Researcher: The target is a putative phosphatase from a BD1-7 clade bacterium: MDTLTQSLQEFVVFDFDNTIVAMDTATSFHEWLIRRSVWRSAAIVPAFPLMQMLRKFDTSRKWGLNIGCYLATVNQAGALADLMNEFIADVFVPKRPVFVEALAVIDQHRQAGRHVVVISGCPQWLLDPVVEALALPVDQVIGSTSAEQNDARLLDILCYGEAKLDLARDAGLNFAYCHSCYSDCLSDLPMLLQSRYPFLVNLAEEDRVALPDDIAARIECLAWQETIKAVPDALQ

The starting nanobody, numbered sequentially, is: QVQLVESGGGLVQPRGSLRLSCAASGFSINKADFSWYRQAPGKEREMVSTILALLDVANYSDSVKGRFTISRDNAKNTVYLHMNSLKPEDTAVYYCNAHSYRLNPWGQGTQVTVSS

This is the structural model for those sequences.
Amino acid sequence: MDTLTQSLQEFVVFDFDNTIVAMDTATSFHEWLIRRSVWRSAAIVPAFPLMQMLRKFDTSRKWGLNIGCYLATVNQAGALADLMNEFIADVFVPKRPVFVEALAVIDQHRQAGRHVVVISGCPQWLLDPVVEALALPVDQVIGSTSAEQNDARLLDILCYGEAKLDLARDAGLNFAYCHSCYSDCLSDLPMLLQSRYPFLVNLAEEDRVALPDDIAARIECLAWQETIKAVPDALQ
Amino acid sequence: QVQLVESGGGLVQPRGSLRLSCAASGFSINKADFSWYRQAPGKEREMVSTILALLDVANYSDSVKGRFTISRDNAKNTVYLHMNSLKPEDTAVYYCNAHSYRLNPWGQGTQVTVSS
Repeated sequence: MDTLTQSLQEFVVFDFDNTIVAMDTATSFHEWLIRRSVWRSAAIVPAFPLMQMLRKFDTSRKWGLNIGCYLATVNQAGALADLMNEFIADVFVPKRPVFVEALAVIDQHRQAGRHVVVISGCPQWLLDPVVEALALPVDQVIGSTSAEQNDARLLDILCYGEAKLDLARDAGLNFAYCHSCYSDCLSDLPMLLQSRYPFLVNLAEEDRVALPDDIAARIECLAWQETIKAVPDALQ
Repeated sequence: QVQLVESGGGLVQPRGSLRLSCAASGFSINKADFSWYRQAPGKEREMVSTILALLDVANYSDSVKGRFTISRDNAKNTVYLHMNSLKPEDTAVYYCNAHSYRLNPWGQGTQVTVSS
């Protein structure tokens, strides 16, 4: 099936962190990198309040995230591929983080002939090998872009909120064909409301209260709880 | 490099049994969902059965449910379709497909003919 045929095919969209997997992938990786170094661990302590404050606002969110990216990756950008493979094999995969319900829903959409797209704030260079290592039956993966600067790997275009739509369109997706969209957070409402059937997965109670009644009537809320309990052959 | 090779097709009498094999090379079968499709002359290709990698769950079309069984043999890196109680309507070319992120190979197909 060629690229043009795929762009006219119905598709479904999943956020990745806290939607398909019961964790935050990029945060977990950066924390793992930081904890392996005495100086990075010491540096993050005074930086943490500033990072959290900057992440509260749309205009400064990327800067707040990039403080963490910088501290985790500076002076080791050339080793990140090997470190990432170690993290995936030794930390990420053994946690068995994938929701059973996410896999069942993905399978239902695939049986209906729909293209399955992951759209996530996770950096593309990390997201691709994670999705591969989990053997997820998805067709396309869109994450944040990154650039190397001063021997660190930093976010360039953050795949968040409205930018998720822009990045998806740049990748050839026409949301007139978006059948369903699944996410865990209200920052994804711009993308969710472009689908025929929007879903909020495991929505936090504070966000549920904040959701306007007319928008809440358009979205179905789901509760996904069970992750894979046995180590499937795919994860060994 | 990545390849699926089907085998085990042939001519069989009604109510007979047959086992199709899909041997994978270039990747481990536990890294993908596997599906069997079939295409009879003049008809569209249709899904017959799927076995999921992560849930180890099998699905079947209504026309084969109860008669066919899909399974994995990780030691031989091969997926099977066990076909029992075969009917002339099961006559088709059977195709194996594997699917995962960045992985979507198809086999060449194997002919199954159930005599009428």

Modeller: All structures and binding outcomes here come from computation rather than measurement.

Researcher: How does L54->I + Y101->H stack up against the starting binder?

Modeller: Far behind in predicted binding, with no reliable pose. In CDR3, Y101 hydrogen-bonds to target D128 and lies against V131, V138 and V141. Histidine may be too small and polar to replace it, though the CDR2 mutation could contribute.

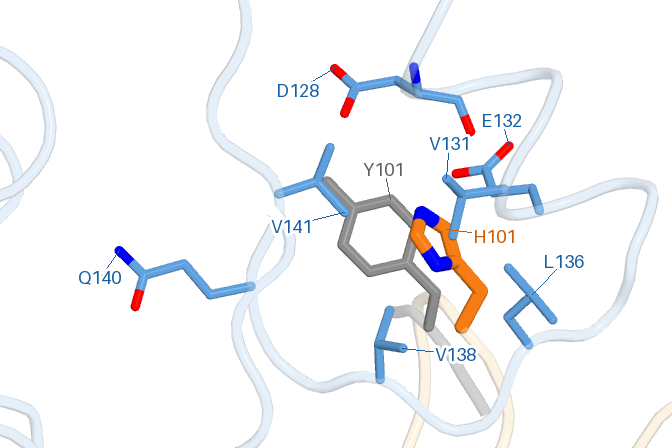
Y101->H overlaid on the earlier pose (old side chain gray, new orange), with target D128, V138 and V141 in blue. Dashes in these pictures mark polar contacts in a single prediction; some don't hold up in repeat predictions, and the text doesn't count them.

Researcher: Does F34->M + H99->F make it bind better?

Modeller: Yes, predicted binding rises, making this the incumbent. Binder position 99 trades hydrogen bonds to target R110 and D139 for broader packing that now includes V138 and D139. Position 34 makes no consistent contact either way, but an indirect effect remains possible.

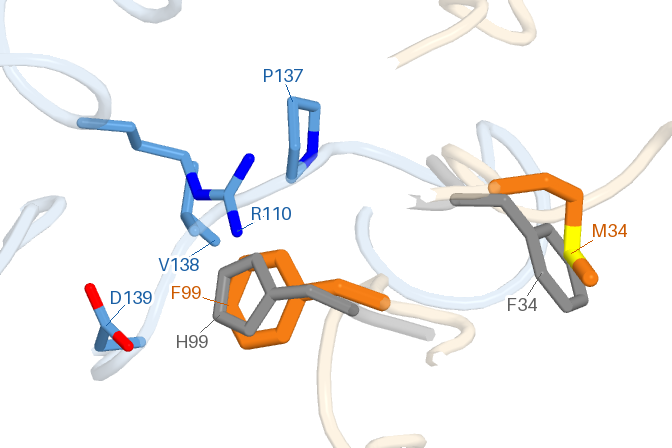
H99->F + F34->M with target R110, P137, V138 and D139.

Researcher: What is the net effect of D33->L + S100->P?

Modeller: A large predicted loss, with placement uncertain. Leucine cannot keep D33's salt bridge to target R110, and proline may distort CDR3 where S100 meets target A135.

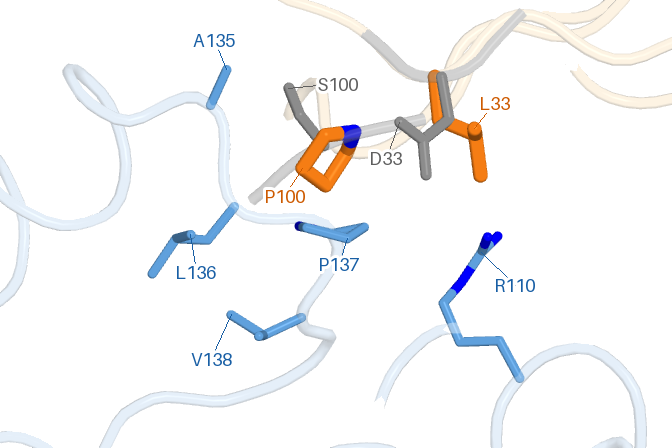
S100->P + D33->L overlaid on the earlier pose, with target R110 and A135.

Researcher: Suppose L52->Y + R102->A were introduced. What would happen?

Modeller: Binding is expected to weaken sharply, and no dependable pose emerges. Alanine removes R102's salt bridges to target D128 and E132, while tyrosine may be too bulky for L52's place against target D107.

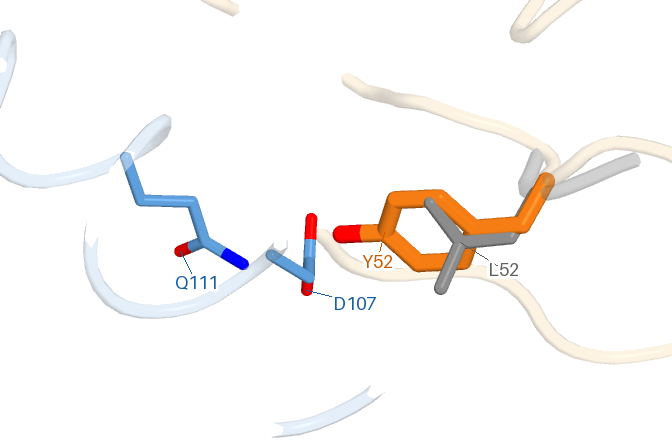
L52->Y overlaid on the earlier pose, with target D107 and Q111.

Researcher: How does Y101->P + R102->K compare with the incumbent?

Modeller: Far behind in the prediction, without a settled pose. Lysine keeps the positive charge, but proline lacks both Y101's aromatic ring and its backbone NH, possibly disrupting the backbone hydrogen bond with target L136.

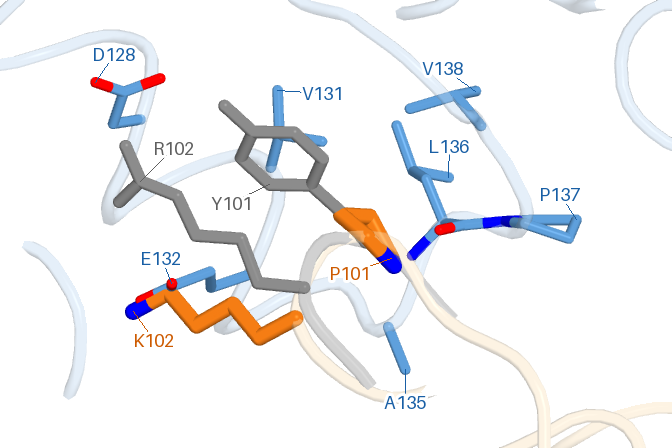
Y101->P + R102->K overlaid on the earlier pose, with target D128, E132 and L136.

Researcher: Does L54->F + N59->S improve binding?

Modeller: No, computed binding is much worse and the pose uncertain. Phenylalanine may crowd L54's site among target L103, L136 and I228. Serine may be too short to keep N59's hydrogen bond to target D107.

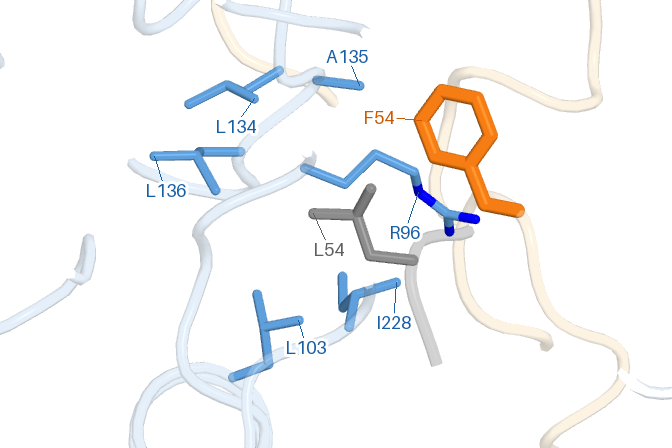
L54->F overlaid on the earlier pose, with target L103, L136 and I228.

Researcher: What is the net result of N59->Q + Y101->K?

Modeller: A large predicted loss, with no trustworthy placement. Glutamine could misalign the bond to target D107, and lysine cannot reproduce tyrosine's flat packing surface. Y101 looks important, although its replacements all come with other mutations.

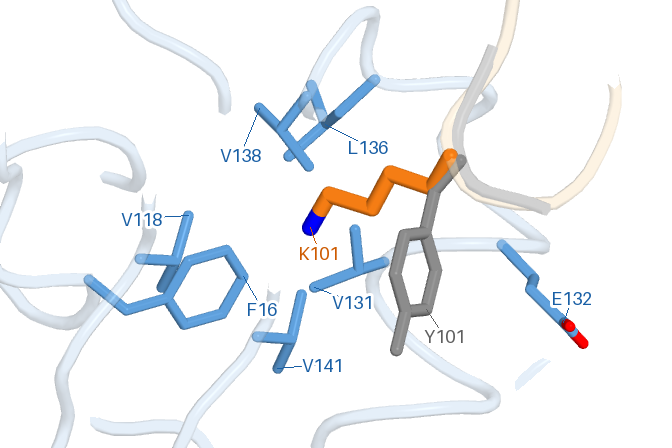
Y101->K overlaid on the earlier pose, with target V131, V138 and V141.

Researcher: What would happen with D33->A + M34->F + L52->H?

Modeller: Binding is predicted to improve, so this becomes the incumbent. Binder H52 hydrogen-bonds to target D107, which leucine's side chain cannot do, and also touches L103 and P137. Binder A33 gives up the R110 salt bridge and rests against target P137, while F34 returns without steady contact. The pose shifts, bringing framework M47 against target R110 and Q111, so the gain may reflect the whole rearrangement.

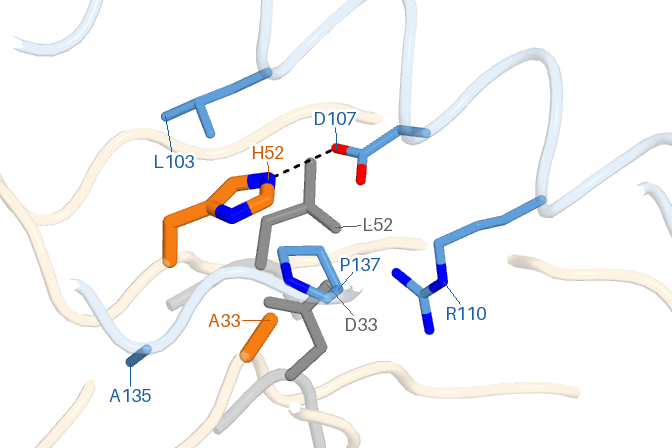
L52->H + D33->A with target L103, D107, R110 and P137.

Researcher: Where does S35->G + L55->I + R102->V stand against that design?

Modeller: Far behind, as modelled. Valine touches target E132 but forfeits both salt bridges. Binder residue 55 moves from target R96 to L103 and I228, and glycine loses S35's faint contact with target R110. Binder M47 and L54 also lose packing, so the cost may be spread around.

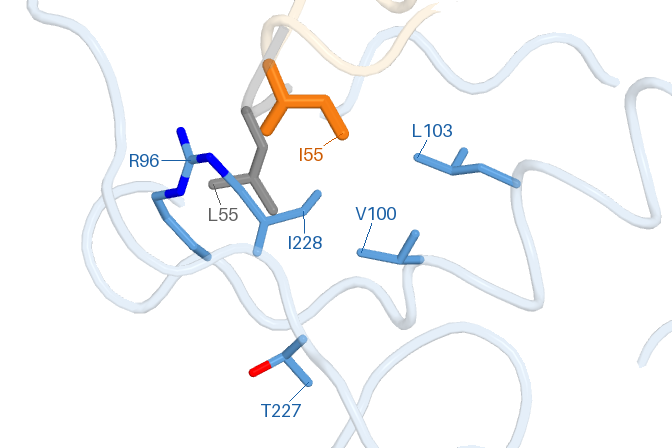
L55->I with target R96, L103 and I228.

Researcher: Does L55->R + F99->S + R102->D bind better?

Modeller: No, predicted binding falls steeply, leaving no clear pose. Repulsion is plausible: arginine would sit near target R96, and aspartate near target D128 and E132. Serine also removes the ring lying against target P137.

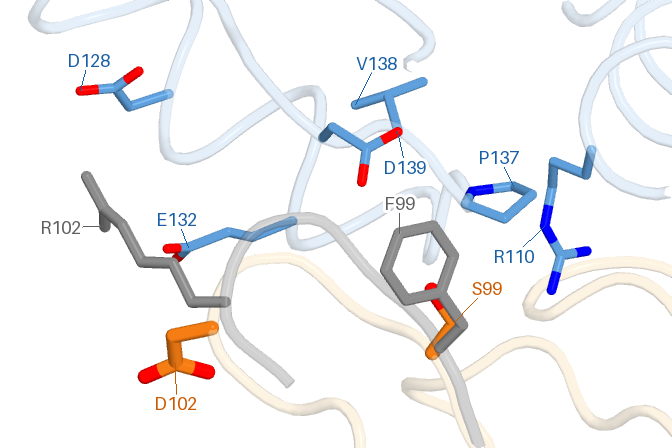
F99->S + R102->D overlaid on the earlier pose, with target D128, E132 and P137.

Researcher: What does F99->H + R102->Y do on balance?

Modeller: It gives a predicted gain and is carried forward. The restored H99 hydrogen-bonds to target D139, and Y102 leans on target E132 in place of the salt bridges, which thus appear dispensable here. Binder L55 gains contact with target V98, L103 and I228, while Y101 loses some packing. Neither mutation can be credited alone.

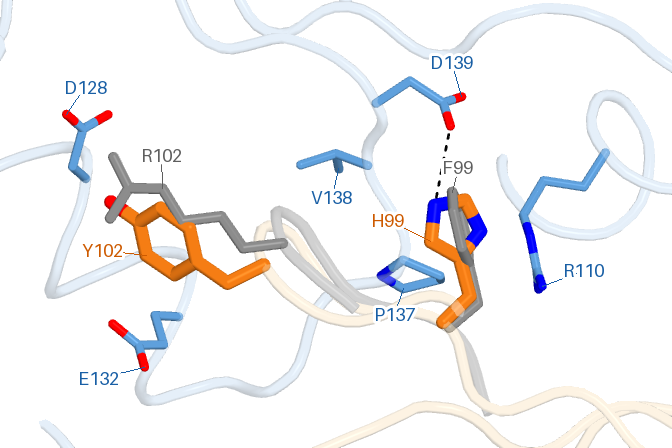
F99->H + R102->Y with target E132, P137 and D139.

Researcher: Suppose the incumbent receives A32->W + T50->H + L54->M?

Modeller: Expected binding drops greatly, with the pose unresolved. Binder A32 grazes target A135 and T50 sits against target D107, so rings may crowd both places. Methionine could also disturb L54's fit against target L134.

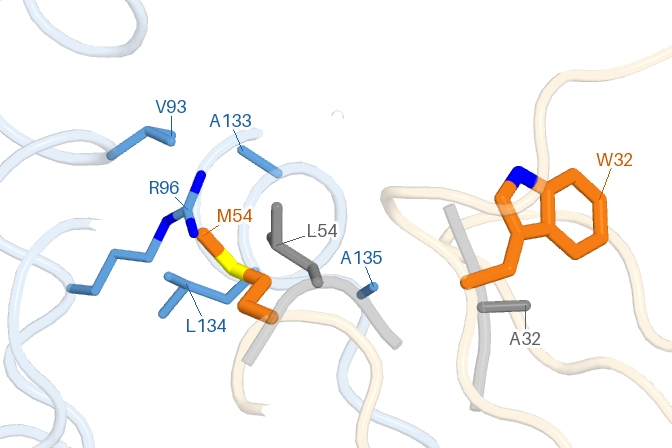
L54->M + A32->W overlaid on the earlier pose, with target R96, L134 and A135.

Researcher: How does L54->S + V57->P + S100->G measure up?

Modeller: Far behind in predicted binding, with no reliable placement. Binder L54 touches target L134, and V57 meets target V100, L103 and I228. Serine and proline may undermine that hydrophobic CDR2 surface, while glycine could loosen CDR3.

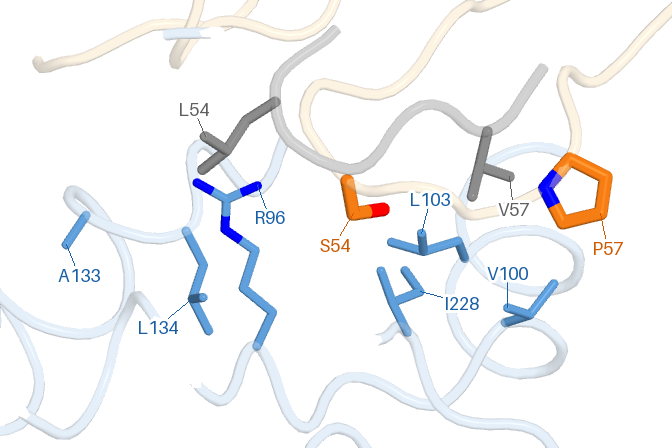
L54->S + V57->P overlaid on the earlier pose, with target V100, L103, L134 and I228.

Researcher: Does T50->Q + H52->F help?

Modeller: No, modelled binding is much weaker and the pose doubtful. Both original residues contact target D107. Phenylalanine cannot supply histidine's hydrogen bond to that carboxylate, and the longer glutamine may not fit beside it.

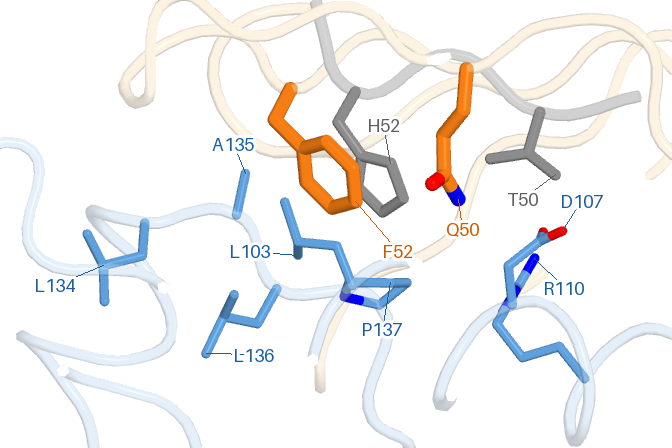
H52->F + T50->Q overlaid on the earlier pose, with target L103, D107 and P137.

Researcher: What is the net effect of N30->S + S35->D?

Modeller: A large predicted loss. In CDR1, residue 30 loses its hydrogen bond to the backbone of target Q236, while residue 35 exchanges a hydrogen bond with target R110 for a salt bridge. Binder L55 and Y101 shed some packing. The contacts don't fully explain so large a drop, though partly burying aspartate could be costly.

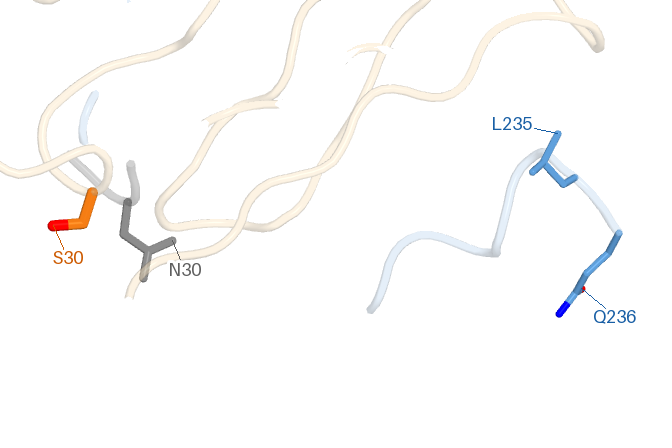
N30->S with target L235 and Q236.

Researcher: Which design is best overall?

Modeller: The incumbent from the F99->H + R102->Y trial, predicted to bind far better than the start. With positions 34 and 99 restored, its net mutations are D33->A + L52->H + R102->Y: QVQLVESGGGLVQPRGSLRLSCAASGFSINKAAFSWYRQAPGKEREMVSTIHALLDVANYSDSVKGRFTISRDNAKNTVYLHMNSLKPEDTAVYYCNAHSYYLNPWGQGTQVTVSS

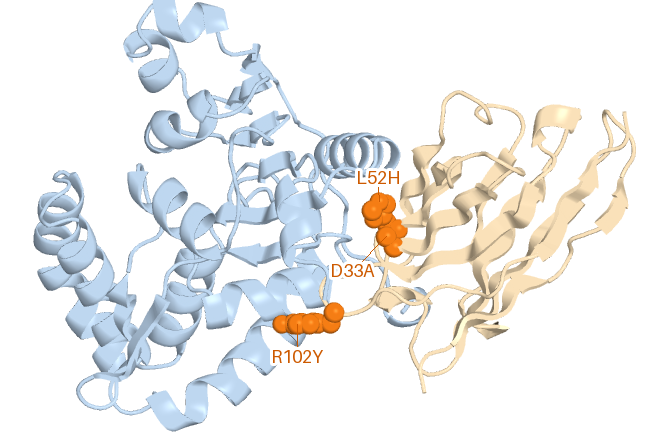
The final complex, target pale blue and binder pale orange, with side chains that differ from the start as orange spheres.

Researcher: What does this target want from a binder?

Modeller: The predictions favor rings that both pack and hydrogen-bond at its aspartates: binder H52 at target D107, H99 at D139, and Y101 at D128. They also favor aliphatic binder residues at 54, 55 and 57 over the target patch around L103, L134 and I228. In support, the binder places small A33 against target P137, Y102 against E132, and neutral polar N30, S35 and N59 at Q236, R110 and D107.

Because every trial combines mutations, these preferences are inferences. The predictions argue against replacing Y101, putting proline into the contacting loops, crowding binder positions 32 and 50, facing like charges, or assuming that an extra salt bridge must help.